# Fitting a minibinder to a cyanobacterial C1q domain

A tryptophan on one of the target's strands is the landmark of this site, with a phenylalanine, several tyrosines and an arginine for company. The target is a C1q domain-containing protein from Cyanophyceae, and the binder has 66 residues. All structures and binding effects here are predicted by computation; none is measured in a laboratory.

Target sequence: MALYSDLTIPANIDPTPSNNGAITNVTVGTSSQSLIAANPNRQGFSIFNNSNRIVYLGINSSVSATSNYFARIPANGLYEWTLSSIYRGAIFAIANGTNAICQVLETTP

Starting binder: SEEEEQLEGLYNMTTAQLEELLEVFKKNGGNPRMYDANGKPSAAVPTAATIAEILRKKKEKEEEES

Predicted structure:
């Protein structure tokens, strides 16, 4: 599929293929919670917000709907981070209502 | 606006929180993407540059007040 860089296309360096993927459903509510655990083997991830809620992402448990989020995923939106320099730490989430079902894809070697 | 809402979480962070987040984004270097329900790419996805600019502005404001 197309590279995700806007006007900067990184060289296609493929040091290790992603031979494994896992899809999990995580129900996010109004209290911050771990969405994706830290994983040093991660090669990419995506988060599909399969709900009518807004889902906020942070790098620690202090994420809230007003502060400390780096992404605000709208209803039925998709967030992905799949370039060669992937954040491999934990991702935390909170939603603006209950029952925000997030479908999380994580790829590994 | 949607851009303001995407950035509100960053503007409300402390300088220390922003420095930590910036290090994460700079070290990992990627270009995260976000898409709405219609598959339209969001123009307001925060990047390392976004975080660095907000941090710079926050530090300048603190210096003006000292």
């Amino acid at each position: 599929m197309a590279l995700y860089s806007d006007l900067t296309i990184p060289a296609n360096i493929d040091p290790t293929p992603s031979n494994n993927g896992a899809i999990t459903n995580v129900t996010v509510g109004t209290s911050s919670q771990s969405l994706i655990a830290a994983n040093p083997n991660r090669q990419g991830f995506s988060i599909f917000n399969n709900s009518n809620r807004i889902v906020y992402l942070g790098i620690n448990s202090s994420v809230s709907a007003t502060s400390n989020y780096f992404a605000r995923i709208p209803a039925n939106g998709l967030y992905e981070w799949t370039l060669s320099s992937i954040y491999r730490g934990a991702i935390f989430a909170i939603a603006n209502g209950t029952n925000a079902i997030c479908q999380v894809l994580e790829t590994t070697p | 606006s949607e851009e303001e809402e995407q950035l509100e979480g960053l503007y409300n962070m402390t300088t220390a929180q922003l420095e930590e987040l910036l290090e994460v984004f700079k070290k990992n270097g990627g270009n995260p993407r976000m898409y709405d329900a219609n598959g339209k790419p969001s123009a307001a996805v925060p990047t390392a540059a976004t975080i660095a600019e907000i941090l710079r502005k926050k530090k300048e404001k603190e210096e003006e007040e000292s």

That tryptophan is the target's Trp81. The binder meets the site with two helices, a strand and connecting loops. Each mutant makes one substitution in the parent sequence, meaning the best design so far.

## 1. N31P

The binder's loop residue Asn31 only grazes the target's Leu83. Following N31P, the complex is predicted to be about equally stable, so the parent stands. Proline also grazes Leu83, and hydrogen bonds appear from binder Gly29 and Gly30 to target Ser85 and Trp81. These may offset some cost of restricting the loop.

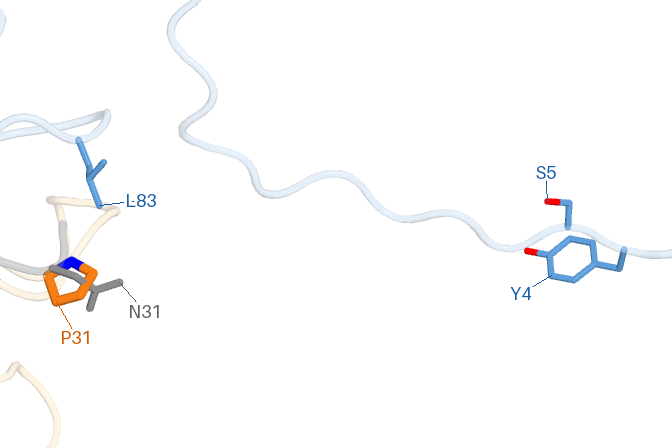
N31P near target Leu83, with the old side chain gray, the new one orange and target residues blue, as in every close-up. Each close-up shows one of several predicted models, with close polar atoms joined by dashes; the description keeps to bonds found in a majority of the models.

## 2. L21V

Leu21, in the binder's second helix, rests against target Ile59 and Phe70. Binding-wise, L21V is predicted to be essentially unchanged, and leucine stays. The shorter valine reaches only Ile59, suggesting that this position's contact with Phe70 is dispensable.

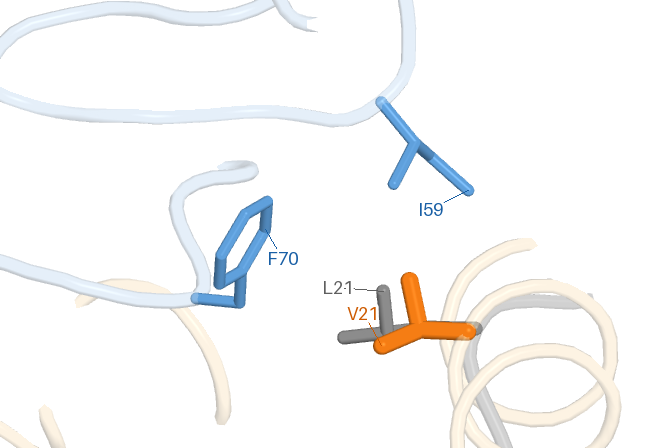
L21V with target Ile59 and Phe70.

## 3. F25I

One turn along, binder Phe25 lies against target Phe70 and Trp81. With F25I, predicted affinity falls far below the parent's. The mutant cannot be placed reliably on the target. A branched isoleucine probably cannot replace a broad, flat ring against these aromatic side chains.

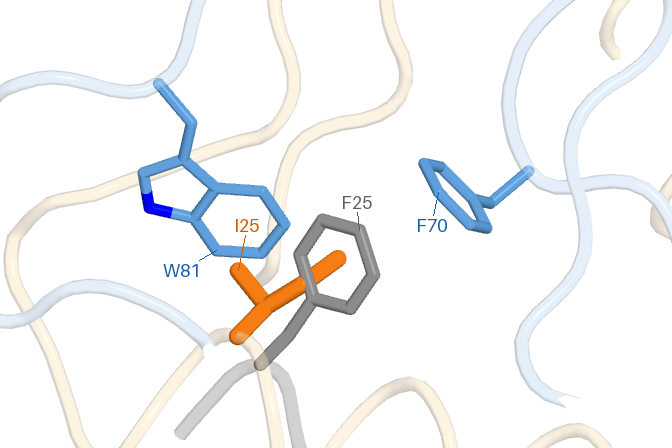
F25I laid onto the earlier design's pose, with target Phe70 and Trp81.

## 4. V24F

Val24, on the same binder helix, contacts target Tyr87. The predicted outcome for V24F, compared with the parent, is a large loss. The ring touches target Ile59 and Trp81 as well as Tyr87. Binder Gln17 gains a hydrogen bond to target Asn68, while binder Asn12 loses its bond to Ser67. The bulk may shift the binder, so added contacts need not mean a better fit.

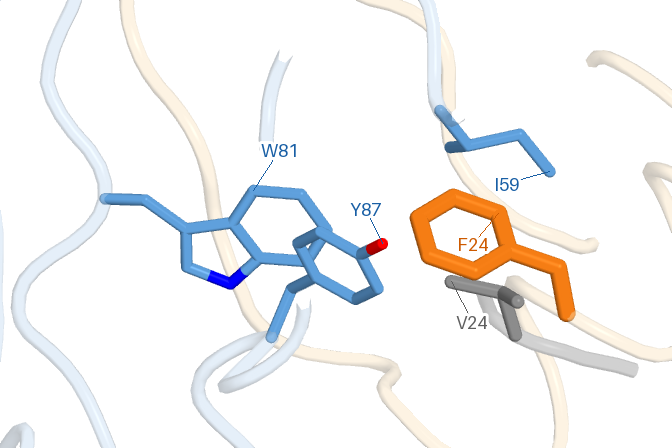
V24F with target Ile59, Trp81 and Tyr87.

## 5. G9E

Gly9, in the binder's first helix, hydrogen-bonds through its backbone to target Asn68 and Tyr69. Introducing G9E is predicted to decrease affinity sharply. No dependable bound arrangement emerges. Backbones this close probably leave no room for glutamate's side chain.

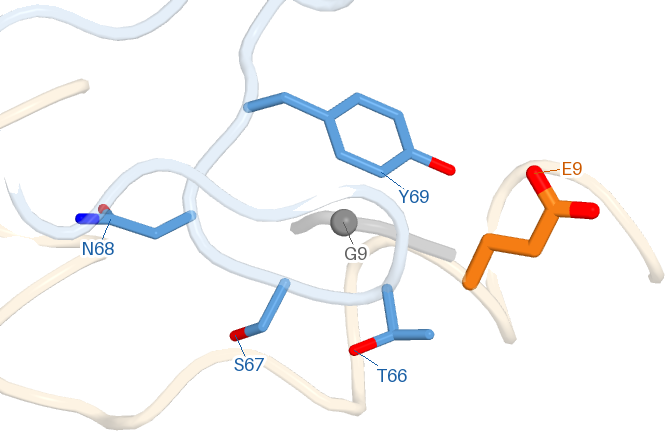
G9E laid onto the earlier design's pose, with target Thr66, Ser67, Asn68 and Tyr69.

## 6. V24L

We return to binder Val24, beside target Tyr87. Following V24L, the modelled complex is less stable, and valine stays. Leucine contacts target Ile59 instead, and the Gln17 bond to Asn68 appears again. Binder Glu20, Leu21 and Met34 lose touch with target Ile59, Phe70 and Arg72, respectively. As with phenylalanine, a larger side chain seems to disturb its neighbors' fit.

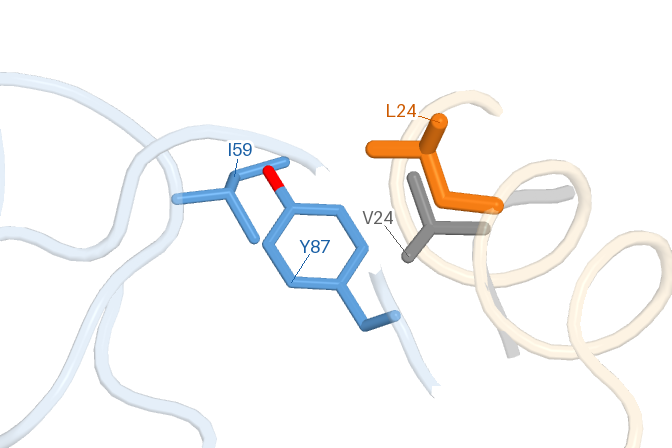
V24L with target Ile59 and Tyr87.

## 7. G9L

Leucine now replaces binder Gly9, the backbone partner of target Asn68 and Tyr69. Binding-wise, G9L is predicted to be severely impaired. Its placement is again uncertain. Since charged and hydrophobic replacements fare alike, lack of space is the likeliest explanation.

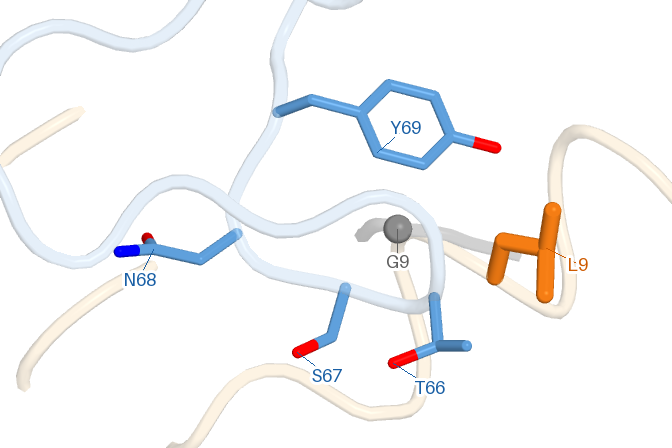
G9L with target Thr66, Ser67, Asn68 and Tyr69.

## 8. G29P

Gly29, in the loop after the binder's second helix, brushes target Ser85. With G29P, predicted affinity rises, and this mutant becomes the parent. Proline nestles against Ser85 and makes a backbone hydrogen bond to target Trp81. Binder Asn28 also bonds to Trp81, and Asn31 to target Thr82, although Pro32 leaves target Tyr79. Proline's ring may hold the loop in a shape suited to these bonds.

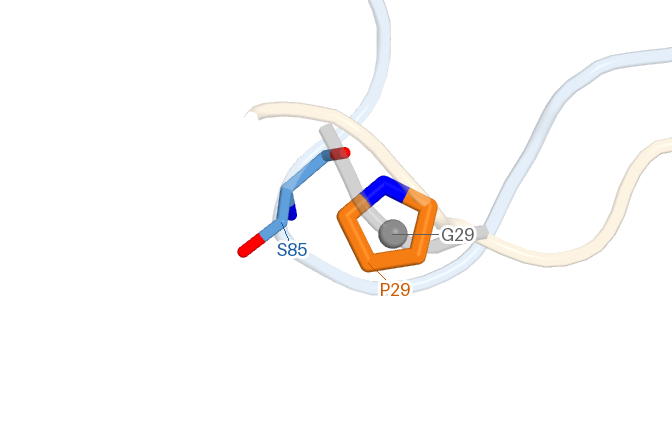
G29P with target Ser85.

## 9. P29A

The binder's new Pro29 touches target Ser85 and bonds to Trp81. The computed outcome for P29A is a loss, so proline is retained. Alanine makes a backbone bond to Ser85, but neither it nor Asn28 bonds to Trp81. Binder Pro32 regains Tyr79, while Arg33 loses its packing against target Glu80. This supports the idea that the ring itself shapes the loop.

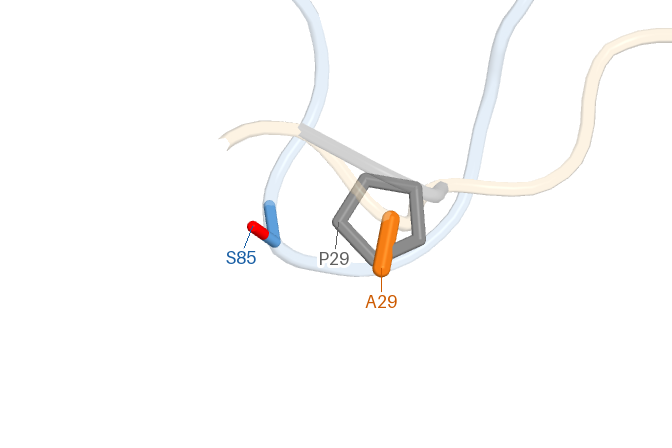
P29A with target Ser85.

## 10. Q6D

Gln6, in the binder's first helix, leans on target Arg72 and hydrogen-bonds to its backbone. Introducing Q6D increases predicted affinity, and the substitution is carried forward. Aspartate makes only glancing contact with target Tyr69 and Arg72, so close contacts do not explain the gain. Attraction between its negative charge and the arginine is plausible.

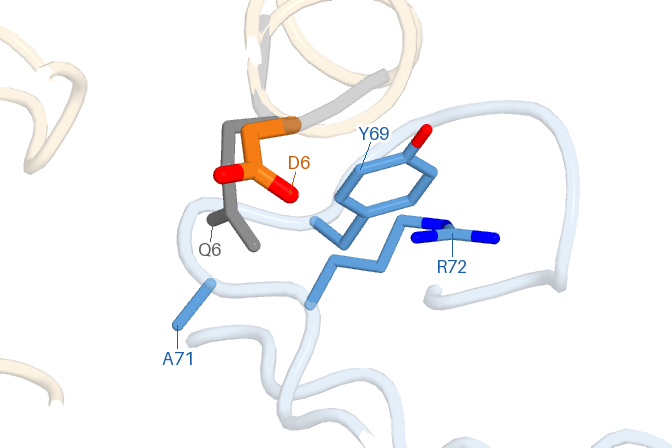
Q6D with target Tyr69, Ala71 and Arg72.

## 11. N31T

In the current parent, binder Asn31 shares a backbone hydrogen bond with target Thr82 and rests on Leu83. Following N31T, the complex is predicted to be far less stable. Threonine keeps the Thr82 bond, and binder Leu21 picks up Phe70. However, the Leu83 contact disappears, along with the bonds from binder Pro29 and Gly30 to target Trp81 and Ser84. Threonine's branching may distort the loop; proline was tolerated here, but before Pro29 was present.

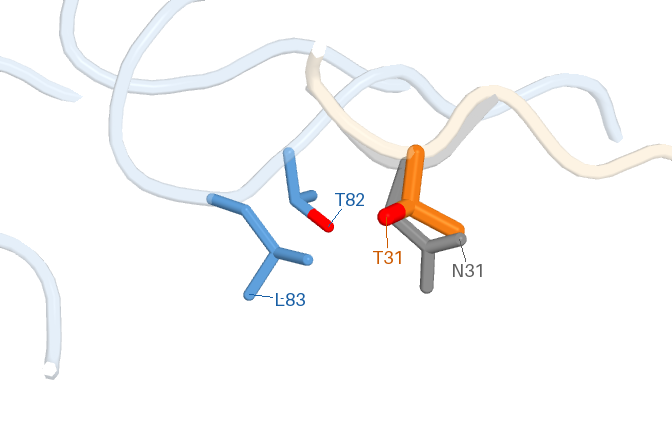
N31T with target Thr82 and Leu83.

## 12. P32Y

Pro32, just before the binder's strand, sits against target Trp81. Binding-wise, P32Y is predicted to be greatly impaired. Tyrosine touches target Tyr79 and Trp81, and binder Leu21 picks up Phe70. Yet the same Pro29 and Gly30 bonds vanish, as does the packing of binder Arg33 against Glu80. A compact, rigid residue probably maintains the loop's shape better.

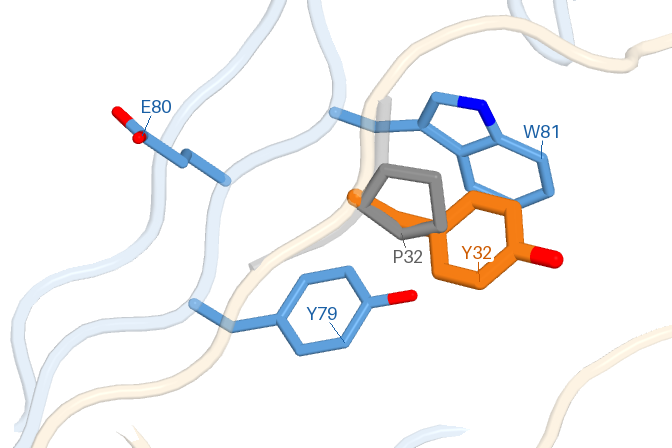
P32Y with target Tyr79, Glu80 and Trp81.

## 13. M13I

Met13, between the binder's first two helices, lies against target Asn68. With M13I, predicted affinity drops far below the parent's. Isoleucine touches both Ser67 and Asn68, so the contacts offer no clear explanation. Branching near the backbone may suit this loop less well than methionine's flexible chain.

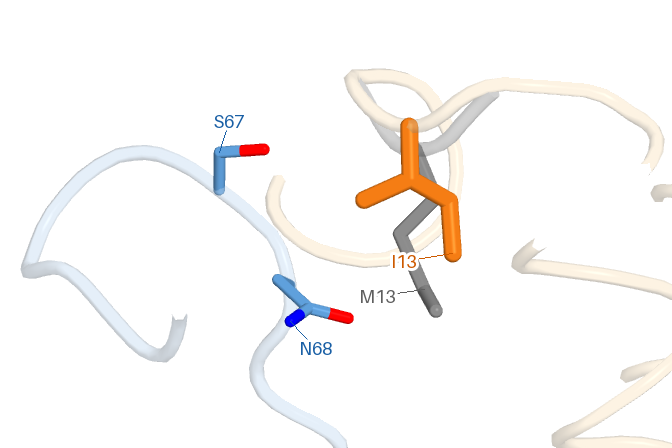
M13I with target Ser67 and Asn68.

## 14. E20D

Glu20, in the binder's second helix, touches target Ile59. The predicted outcome for E20D is a wash, and glutamate stays. The shorter aspartate makes no lasting contact with the target, implying that this one contributes little.

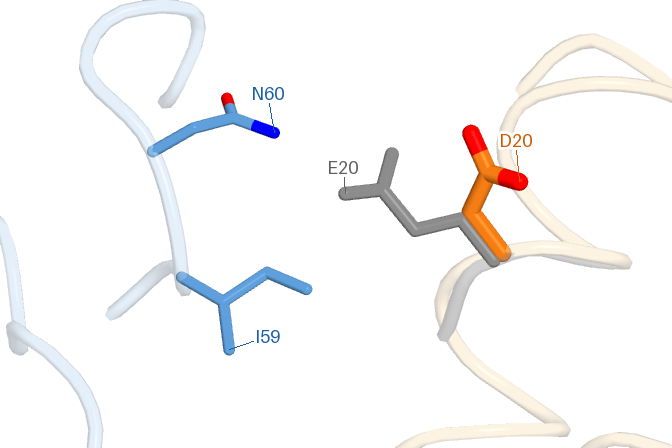
E20D with target Ile59 and Asn60.

## 15. P46A

Pro46, in a later binder loop, skims target Phe70. Introducing P46A leaves predicted affinity about the same, so the parent stands. Alanine settles against Phe70, suggesting that either small nonpolar residue will serve.

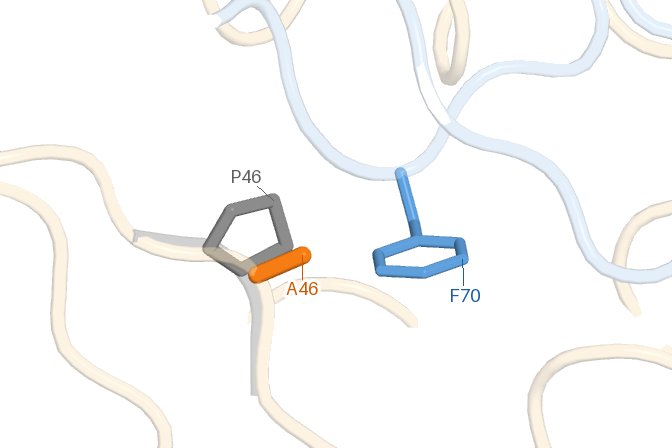
P46A with target Phe70.

## 16. E8R

Glu8, in the binder's first helix, lightly touches target Thr66 and Tyr69. Following E8R, the complex is predicted to be more stable, and the substitution is kept. Arginine touches the same residues just as lightly, while binder Glu5 loses its salt bridge to target Arg72. The contacts do not explain the gain, though a better charge balance along this acidic helix might.

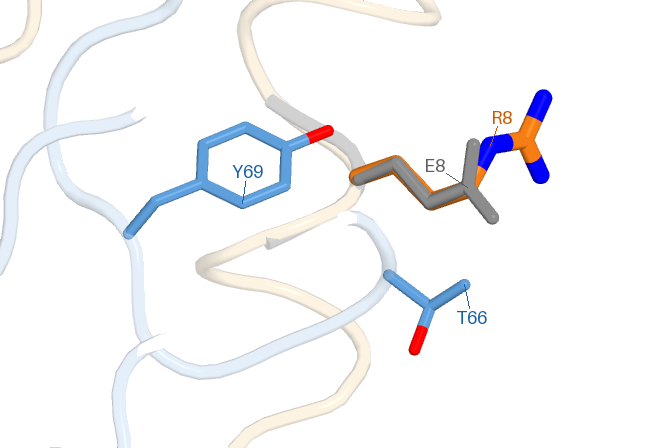
E8R with target Thr66 and Tyr69.

## What the target asks of a binder

The best design combines Q6D, E8R and G29P. It is predicted to bind far better than the starting binder, with a confidently modelled interface.

Final binder: SEEEEDLRGLYNMTTAQLEELLEVFKKNPGNPRMYDANGKPSAAVPTAATIAEILRKKKEKEEEES

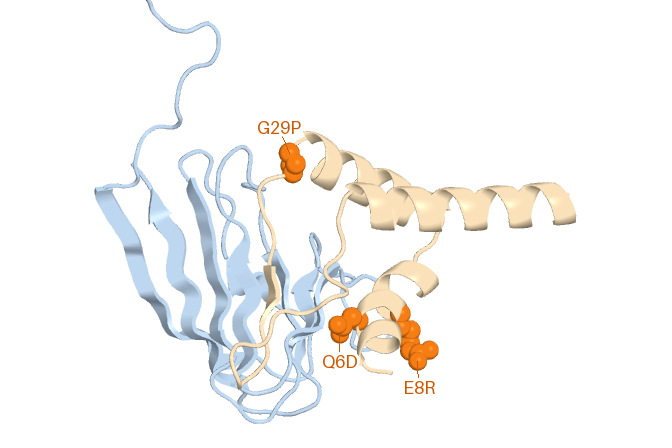
The final complex, with the target pale blue, the binder pale orange and side chains that differ from the start as orange spheres.

At the hydrophobic center, the predictions favor the binder's aromatic Phe25 against target Phe70 and Trp81, and compact Val24 against Tyr87. Beside these, they favor a binder loop with Pro29, Asn31 and Pro32, following the target from Trp81 to Ser85. Binder Arg33 and Tyr35 then pair backbones with target Glu80 and Leu78, although neither position is varied here.

In the binder's first helix, the predictions favor glycine at 9 for a close approach to target Asn68 and Tyr69, arginine at 8, and aspartate at 6. In the final model, binder Asp6 and Glu2 form salt bridges with target Arg72. Binder positions 20, 21 and 46 appear to tolerate the smaller residues tried.

The predictions disfavor a sizeable side chain at binder position 9, extra bulk at 24 or 32, alanine at 29, and isoleucine at 13 or 25. Threonine at 31 also fares poorly. Preserving close backbone approaches and loop shape appears to matter more than adding side-chain contacts.